The target is an Hpt domain-containing protein from Cytophagales, and the sequence used here may be a single domain of it.

Target sequence: MALLHPVGEHTIDHERLNKLHSGDRRQIISVFQLFLDEVLPDFLELEQGMQQQQWPEVADMAHKIVPWVGMVGLTSLETELRSLEKQAKHNPTTQSMTASWDRFKAGLDRTVPLLRQELARME

The starting design is a 68-residue helical minibinder: DDKIREYLKVLLSIGEFVPPDTFLDLVKWYADKQERRGVTGPDAELLFRAAQSDDAEERYRLLREALS

In silico complex, binder last:
């Protein structure tokens, strides 16, 4: 009944981000822009697949999106989305899939503002 | 138009640091988006061909050609 704050808050993994892009600030800016412009809308389609319980399509969409979540340094969210992909492929139930999606979506909603703030700082 | 070329540069740069199968997934993802948007033109055609190629080296070549 008590509302719990999330444990292990999702943040931008700056060490990984710099390793992935060799510290290239212009590349990181472009990757953030691509994520916000092109990847974020895909989560609406993923949610539609969740609502329609189309688990193979959810798995396929999640598979394609996971690398982009990693490319913007969202390491913990990447792990959650990969877990959701695996669940969609192996023994999916509506209850487990919905719980996994709700956790991911809540984390995504909290971190998108952090991505926008970091993009503004780098520009 | 200018945005598609900017993001093709991003894809090509990432492609140097990810496994070839991951790169193909990213290219297919972007190609599917542009196709659904009805994007056309020589750069888009090269992107669509790269997304259908079974040859990793050809995929890099096609994207580099689109940027030339």
């Amino acid at each position: 009944m008590a509302l719990l704050h999330p444990v292990g808050e999702h943040t931008i993994d700056h060490e990984r981000l710099n390793k992935l892009h060799s510290g290239d600030r212009r590349q990181i800016i472009s990757v953030f822009q691509l994520f916000l412009d092109e990847v974020l809308p895909d989560f609406l389609e993923l949610e539609q697949g969740m609502q329609q319980q189309q688990w193979p399509e959810v798995a396929d969409m999640a598979h394609k999106i996971v690398p982009w979540v990693g490319m913007v340094g969202l390491t913990s969210l990447e792990t959650e989305l990969r877990s959701l992909e695996k669940q969609a492929k192996h023994n999916p139930t509506t209850q487990s899939m919905t719980a996994s999606w709700d956790r991911f979506k809540a984390g995504l909603d909290r971190t998108v503002p952090l991505l926008r703030q970091e993009l503004a700082r780098m520009e | 138009d200018d945005k598609i070329r900017e993001y093709l540069k991003v894809l090509l740069s990432i492609g140097e640091f990810v496994p070839p199968d991951t790169f193909l997934d990213l290219v297919k993802w972007y190609a599917d988006k542009q196709e659904r948007r009805g994007v056309t033109g020589p750069d888009a055609e090269l992107l669509f061909r790269a997304a259908q190629s079974d040859d990793a080296e050809e995929r890099y070549r096609l994207l580099r050609e689109a940027l030339s």

The site lies on the target's helices. It combines nonpolar residues, including L20, L34, P67, W68 and M71, with an acidic stretch formed by D37, E38, D42 and E45. All structures and effects come from computational prediction, and nothing is measured in the laboratory. Each step mutates the best binder so far, called the parent.

## Step 1: Positions 6 and 7

The binder's first helix changes from E to Q at position 6 and Y to K at position 7. E6 only grazes the target, while Y7 lies against target Q33, L34 and E38 and hydrogen-bonds to D37 and the Q33 backbone.

Computed binding goes down, and the parent stays. K7 forms salt bridges with target D37 and E38, but binder K3 loses its own bridge to D37. The lysines may compete, although neither mutation is tested alone.

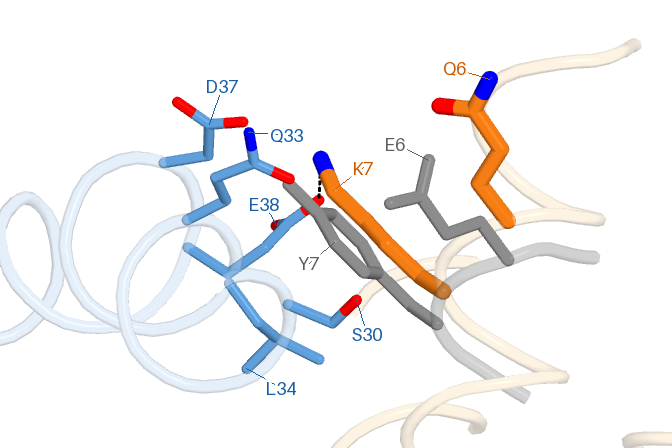
Y to K at position 7 and E to Q at position 6, with old side chains gray, new ones orange, and target residues, including Q33, D37 and E38, blue. Throughout, dashed lines are the polar contacts of just the one model drawn; the text goes by what most predictions agree on, which may be fewer bonds.

## Step 2: Position 17

The mutation is F to Y at position 17, where the first helix makes glancing contact with target L20 and S22.

It is predicted to be neutral and is not kept. Y17 rests against target S22 and Q27, so a ring directed toward these polar residues appears to offer no advantage.

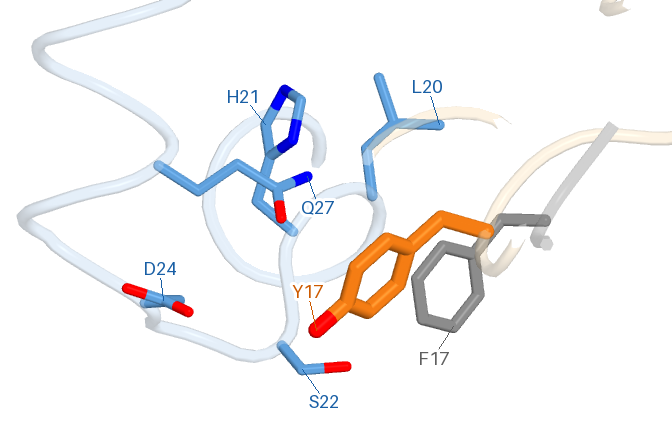
F to Y at position 17, near target L20, S22 and Q27.

## Step 3: Position 33

The second helix changes from K to G at position 33. K33 forms a salt bridge with target D42, lies along E38 and hydrogen-bonds to its backbone.

The variant is expected to be a much weaker binder and is discarded. G33 makes no lasting contact. Glycine removes a charge suited to the acidic stretch and may also loosen the helix.

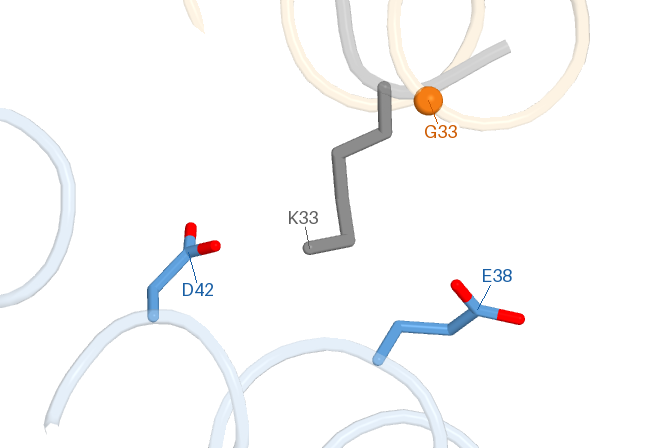
K to G at position 33, opposite target E38 and D42.

## Step 4: Positions 3 and 7

This step combines K to N at position 3 with Y to M at position 7. Both original residues engage target D37, and Y7 also contacts Q33, L34 and E38.

The predicted effect is negative, so the parent stays. N3 has no stable partner, and M7 retains only target L34. Losing both links to D37 at once may account for the decline.

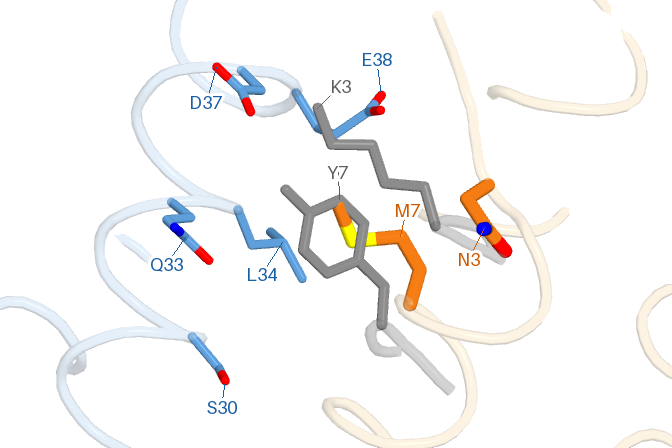
K to N at position 3 and Y to M at position 7, with target L34 and D37.

## Step 5: Positions 26 and 37

The second helix receives L to I at position 26 and R to A at position 37. L26 sits against target P67 and W68, while R37 pairs with target E38.

The pair is predicted to be deleterious and is dropped. I26 reaches only W68, and alanine cannot form the salt bridge. Either loss could be responsible.

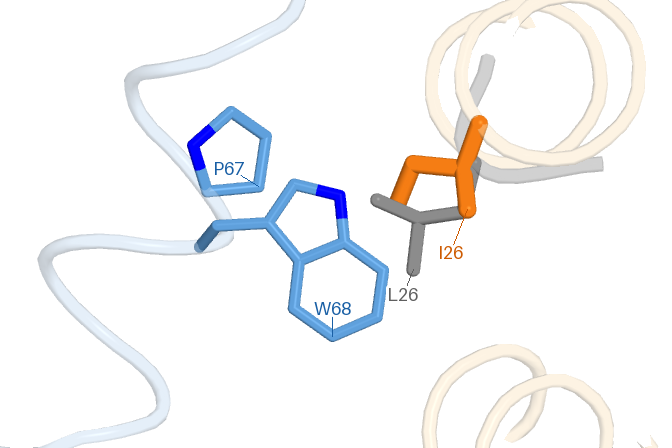
L to I at position 26, beside target P67 and W68.

## Step 6: Positions 32 and 33

The mutations are D to G at position 32 and K to L at position 33. D32 forms a salt bridge with target K64, and K33 holds target E38 and D42.

Computed binding goes down, and neither is kept. Both salt bridges vanish, and L33 merely brushes E38. This agrees with a need for positive charge at position 33, though the glycine may contribute.

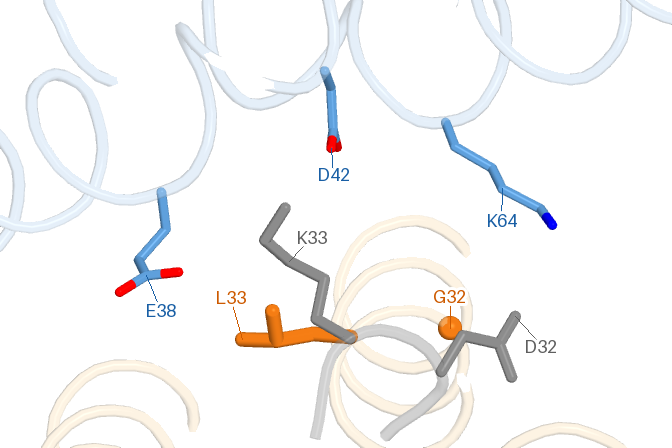
D to G at position 32 and K to L at position 33, with target E38, D42 and K64.

## Step 7: Positions 30 and 36

The second helix changes from Y to H at position 30 and R to H at position 36. Y30 leans on target E38, and R36 pairs with target E45.

This design is expected to be a weaker binder and is set aside. Neither histidine keeps a steady contact, plausibly because histidine is shorter than both original residues and mostly uncharged.

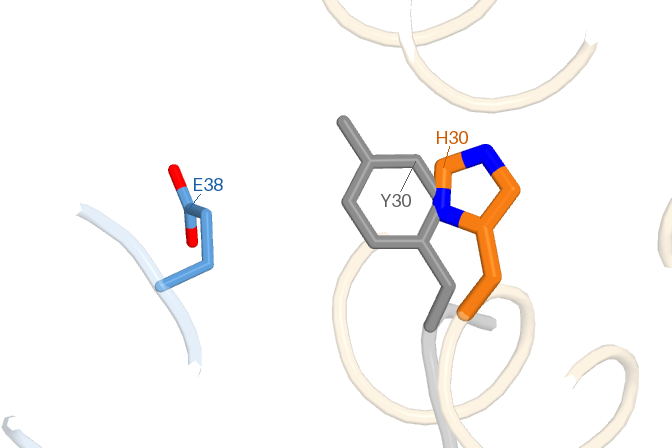
Y to H at position 30, next to target E38.

## Step 8: Position 29

The mutation is W to H at position 29, in the second helix. W29 spans target L34, E38, V39 and W68 and hydrogen-bonds to D42.

The predicted effect is negative, and W29 stays. H29 preserves the hydrogen bond but packs only against W68, suggesting that tryptophan's broad surface matters beyond its polar group.

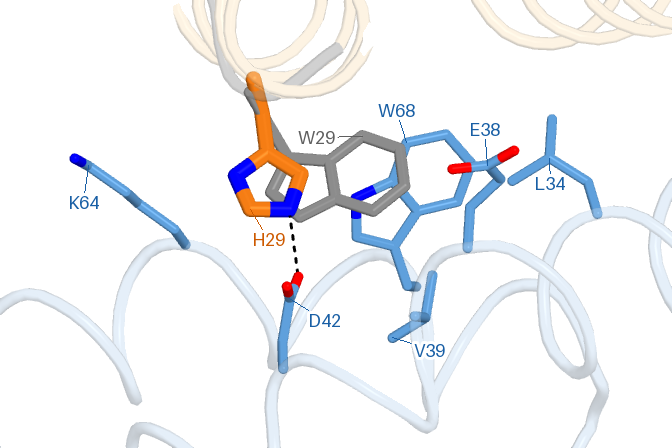
W to H at position 29, among target L34, V39, D42 and W68.

## Step 9: Positions 29 and 34

Here W to Y at position 29 accompanies Q to T at position 34. W29 touches both nonpolar and acidic parts of the site, whereas Q34 only skims target E38.

Computed binding goes down, leaving the parent in place. Y29 hydrogen-bonds to target D42 and the E38 backbone and contacts V39, K64 and W68, but misses L34. T34 has no stable contact. The smaller ring may be an incomplete substitute, although its effect is not isolated.

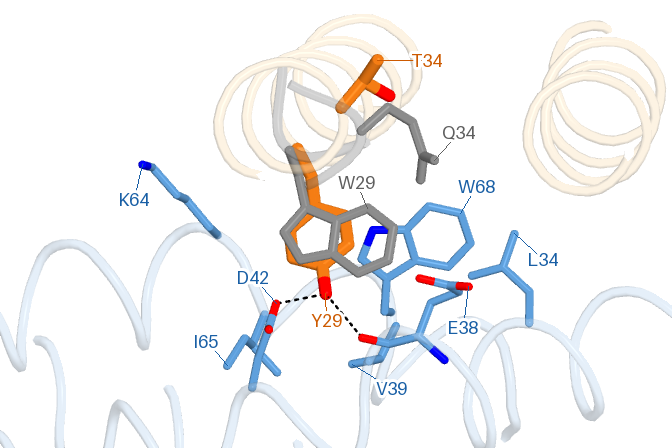
W to Y at position 29 and Q to T at position 34, with target L34, E38, D42 and W68.

## Step 10: Position 25

The second helix changes from D to Y at position 25, where aspartate hydrogen-bonds to target H63.

The mutation is predicted to be deleterious and is not retained. Y25 lies against H63 without the hydrogen bond, so a carboxylate probably suits this histidine better than a ring does.

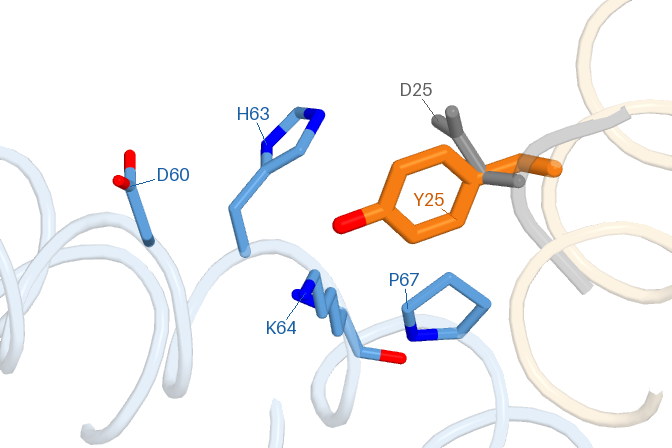
D to Y at position 25, near target H63, K64 and P67.

## Step 11: Position 17

The mutation is F to I at position 17, replacing the ring that lightly touches target L20 and S22.

The variant is expected to be a much stronger binder and becomes the parent. I17 settles against target L20, and binder Y7 adds packing against target D37. A compact, branched side chain seems to fit this nonpolar spot better than either aromatic ring.

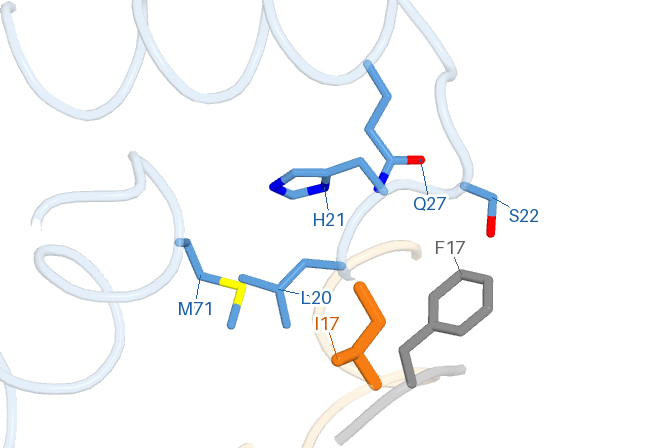
F to I at position 17, with target L20, S22 and M71.

## Step 12: Positions 14 and 26

This step joins I to M at position 14 with L to M at position 26. From the first helix, I14 contacts target W68 and M71; from the second, L26 contacts target P67 and W68.

Computed binding goes up, and both mutations are carried forward. The methionines keep the same partners, while binder V18 gains contact with target M71. Flexible side chains may fit more closely around W68, but neither can be credited alone.

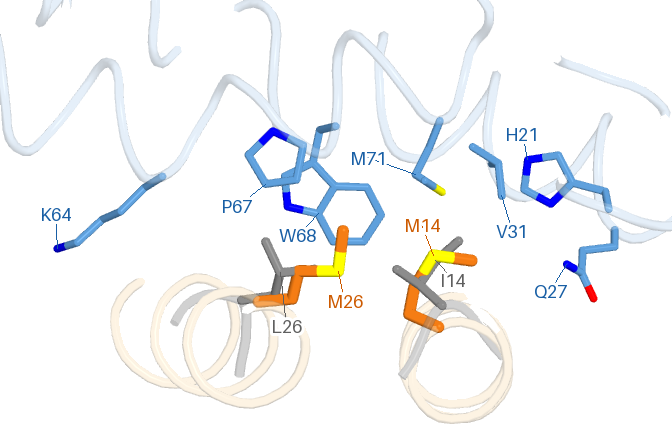
I to M at position 14 and L to M at position 26, with target P67, W68 and M71.

## Step 13: Positions 6 and 7

The mutations are E to R at position 6 and Y to E at position 7. In this parent, E6 hydrogen-bonds to target S30, and Y7 covers target Q33, L34, D37 and E38.

Computed binding stays about level, and the parent is retained. E7 keeps L34 but brings negative charge close to D37 and E38. A new hydrogen bond from R6 to target Q33 may compensate, or this parent may depend little on Y7.

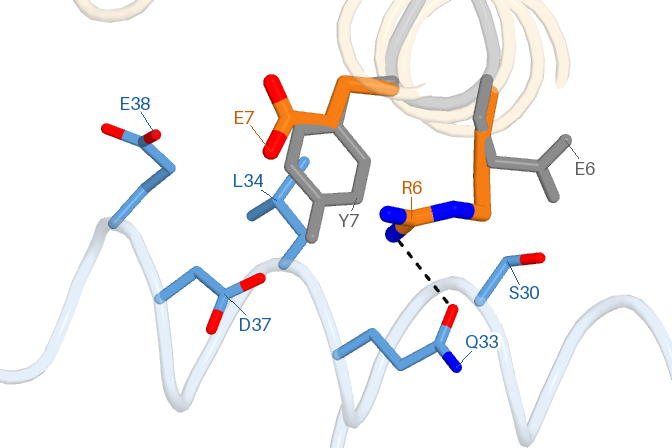
E to R at position 6 and Y to E at position 7, near target S30, Q33, D37 and E38.

## Step 14: Positions 7 and 53

Y to N at position 7 is paired with S to T at position 53. Y7 has the contacts just described, while S53, in the third helix, has no lasting target contact.

The pair is predicted to be neutral and is not adopted. N7 touches only target L34, and T53 remains unengaged. Tyrosine's many contacts thus appear dispensable in this parent, and the losses in steps 1 and 4 may reflect the accompanying mutations or the earlier background.

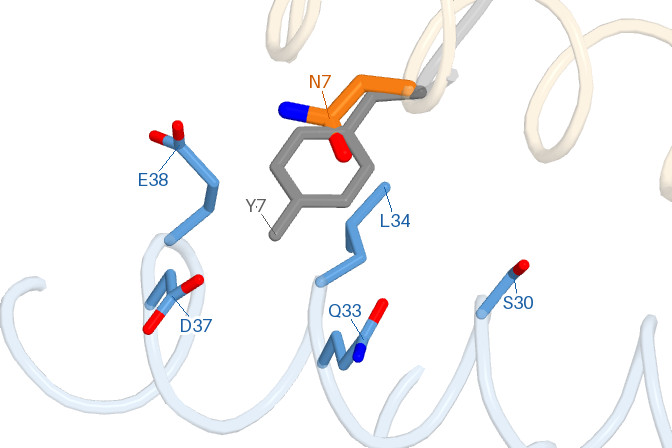
Y to N at position 7, beside target Q33, L34, D37 and E38.

## Step 15: Position 3

The mutation is K to R at position 3, where lysine forms a salt bridge with target D37.

The predicted effect is negligible, and K3 stays. R3 only grazes D37, suggesting that this bridge near the binder's terminus contributes little by itself.

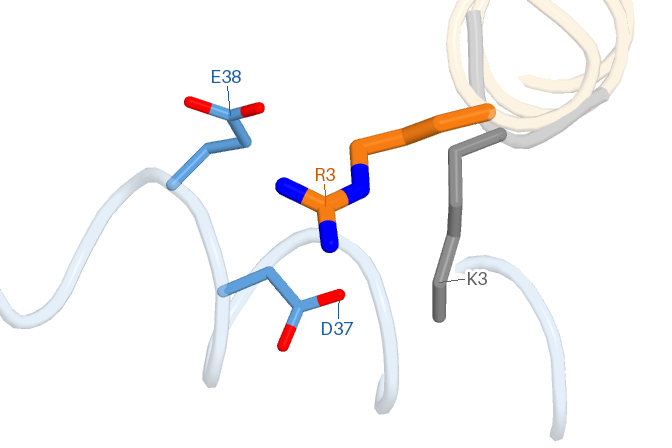
K to R at position 3, with target D37 and E38.

## Step 16: Positions 6 and 14

The first helix receives E to I at position 6 and M to Y at position 14. E6 hydrogen-bonds to target S30, and M14 rests on target W68 and M71.

Computed binding goes down sharply, and both are discarded. I6 scarcely reaches S30. Y14 adds target H21 and V31, but binder V10 loses target L34 and W68, and binder V18 loses M71. The rigid ring may push its neighbors off the surface, though position 6 could share responsibility.

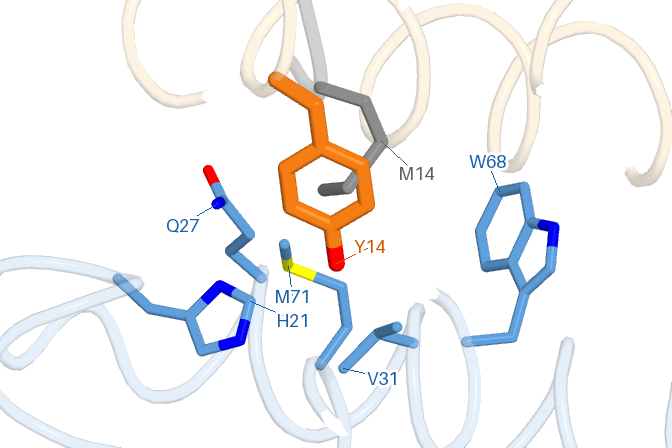
M to Y at position 14, among target H21, V31, W68 and M71.

## Step 17: Position 29

The mutation is W to L at position 29. In this parent, W29 contacts target L34, E38, V39, K64 and W68 and hydrogen-bonds to D42.

The predicted effect is strongly negative, so tryptophan stays. L29 reaches only target K64 and I65. Unlike histidine and tyrosine, leucine keeps neither the D42 bond nor the W68 contact, which probably explains its larger penalty.

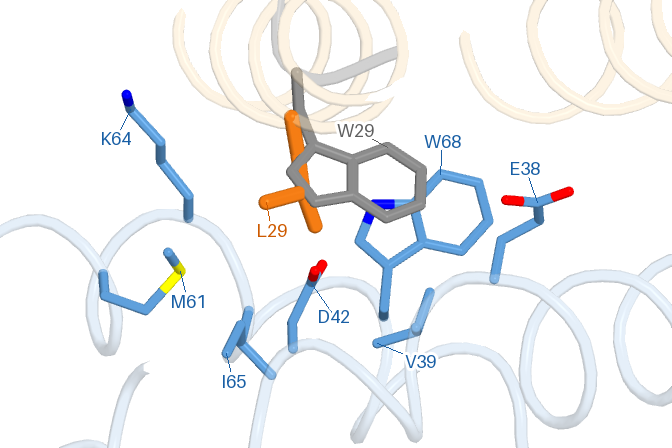
W to L at position 29, with target D42, K64, I65 and W68.

## Step 18: Positions 25 and 59

The mutations are D to E at position 25 and R to A at position 59. D25 hydrogen-bonds to target H63, while R59, in the fourth helix, has no stable target partner.

Together they are predicted to be beneficial, and both are kept. E25 maintains the H63 bond, and A59 stays off the interface. Binder S13 gains contact with target Q27, while binder E6 loses its hydrogen bond to target S30. These contacts do not clearly explain the gain or show which mutation supplies it.

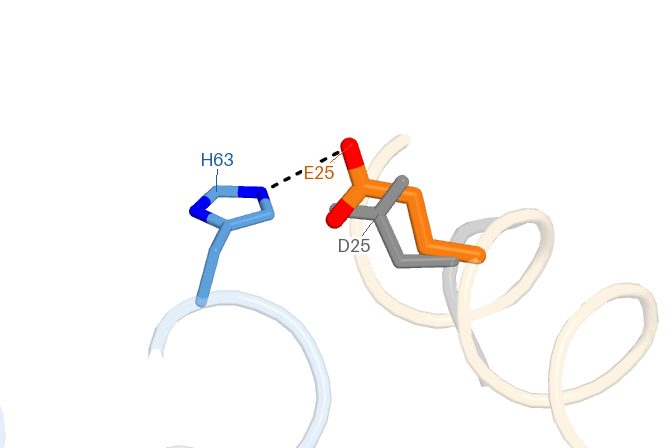
D to E at position 25, beside target H63.

## The resulting design

The best design carries I to M at position 14, F to I at position 17, D to E at position 25, L to M at position 26 and R to A at position 59. It is expected to be a much stronger binder than the starting design, and its interface is predicted with confidence.

Final sequence: DDKIREYLKVLLSMGEIVPPDTFLEMVKWYADKQERRGVTGPDAELLFRAAQSDDAEEAYRLLREALS

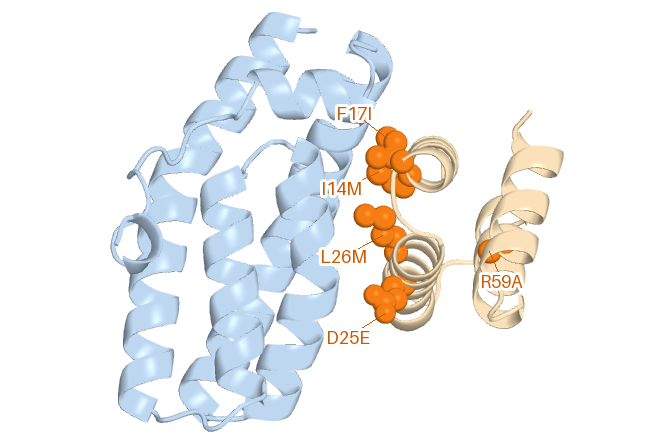
The final complex, with the target pale blue, the binder pale orange and side chains that differ from the start as orange spheres.

The predictions favor a binder that covers the target's nonpolar residues with aliphatic side chains. Isoleucine at position 17, against target L20 and M71, gives the clearest gain, and methionines at positions 14 and 26 are favored as a pair around target W68. Tryptophan is preferred at position 29, where it combines broad packing with a hydrogen bond to target D42.

Along the acidic stretch, the predictions favor lysine at position 33, with less direct support for binder Y30, R36 and R37. Position 25 is best served by an acidic residue facing target H63, while positions 3 and 7 tolerate some change in the improved background. The choices to avoid are smaller residues at position 29, glycine at 33, aromatic rings at 17, and tyrosine at 25 and probably at 14.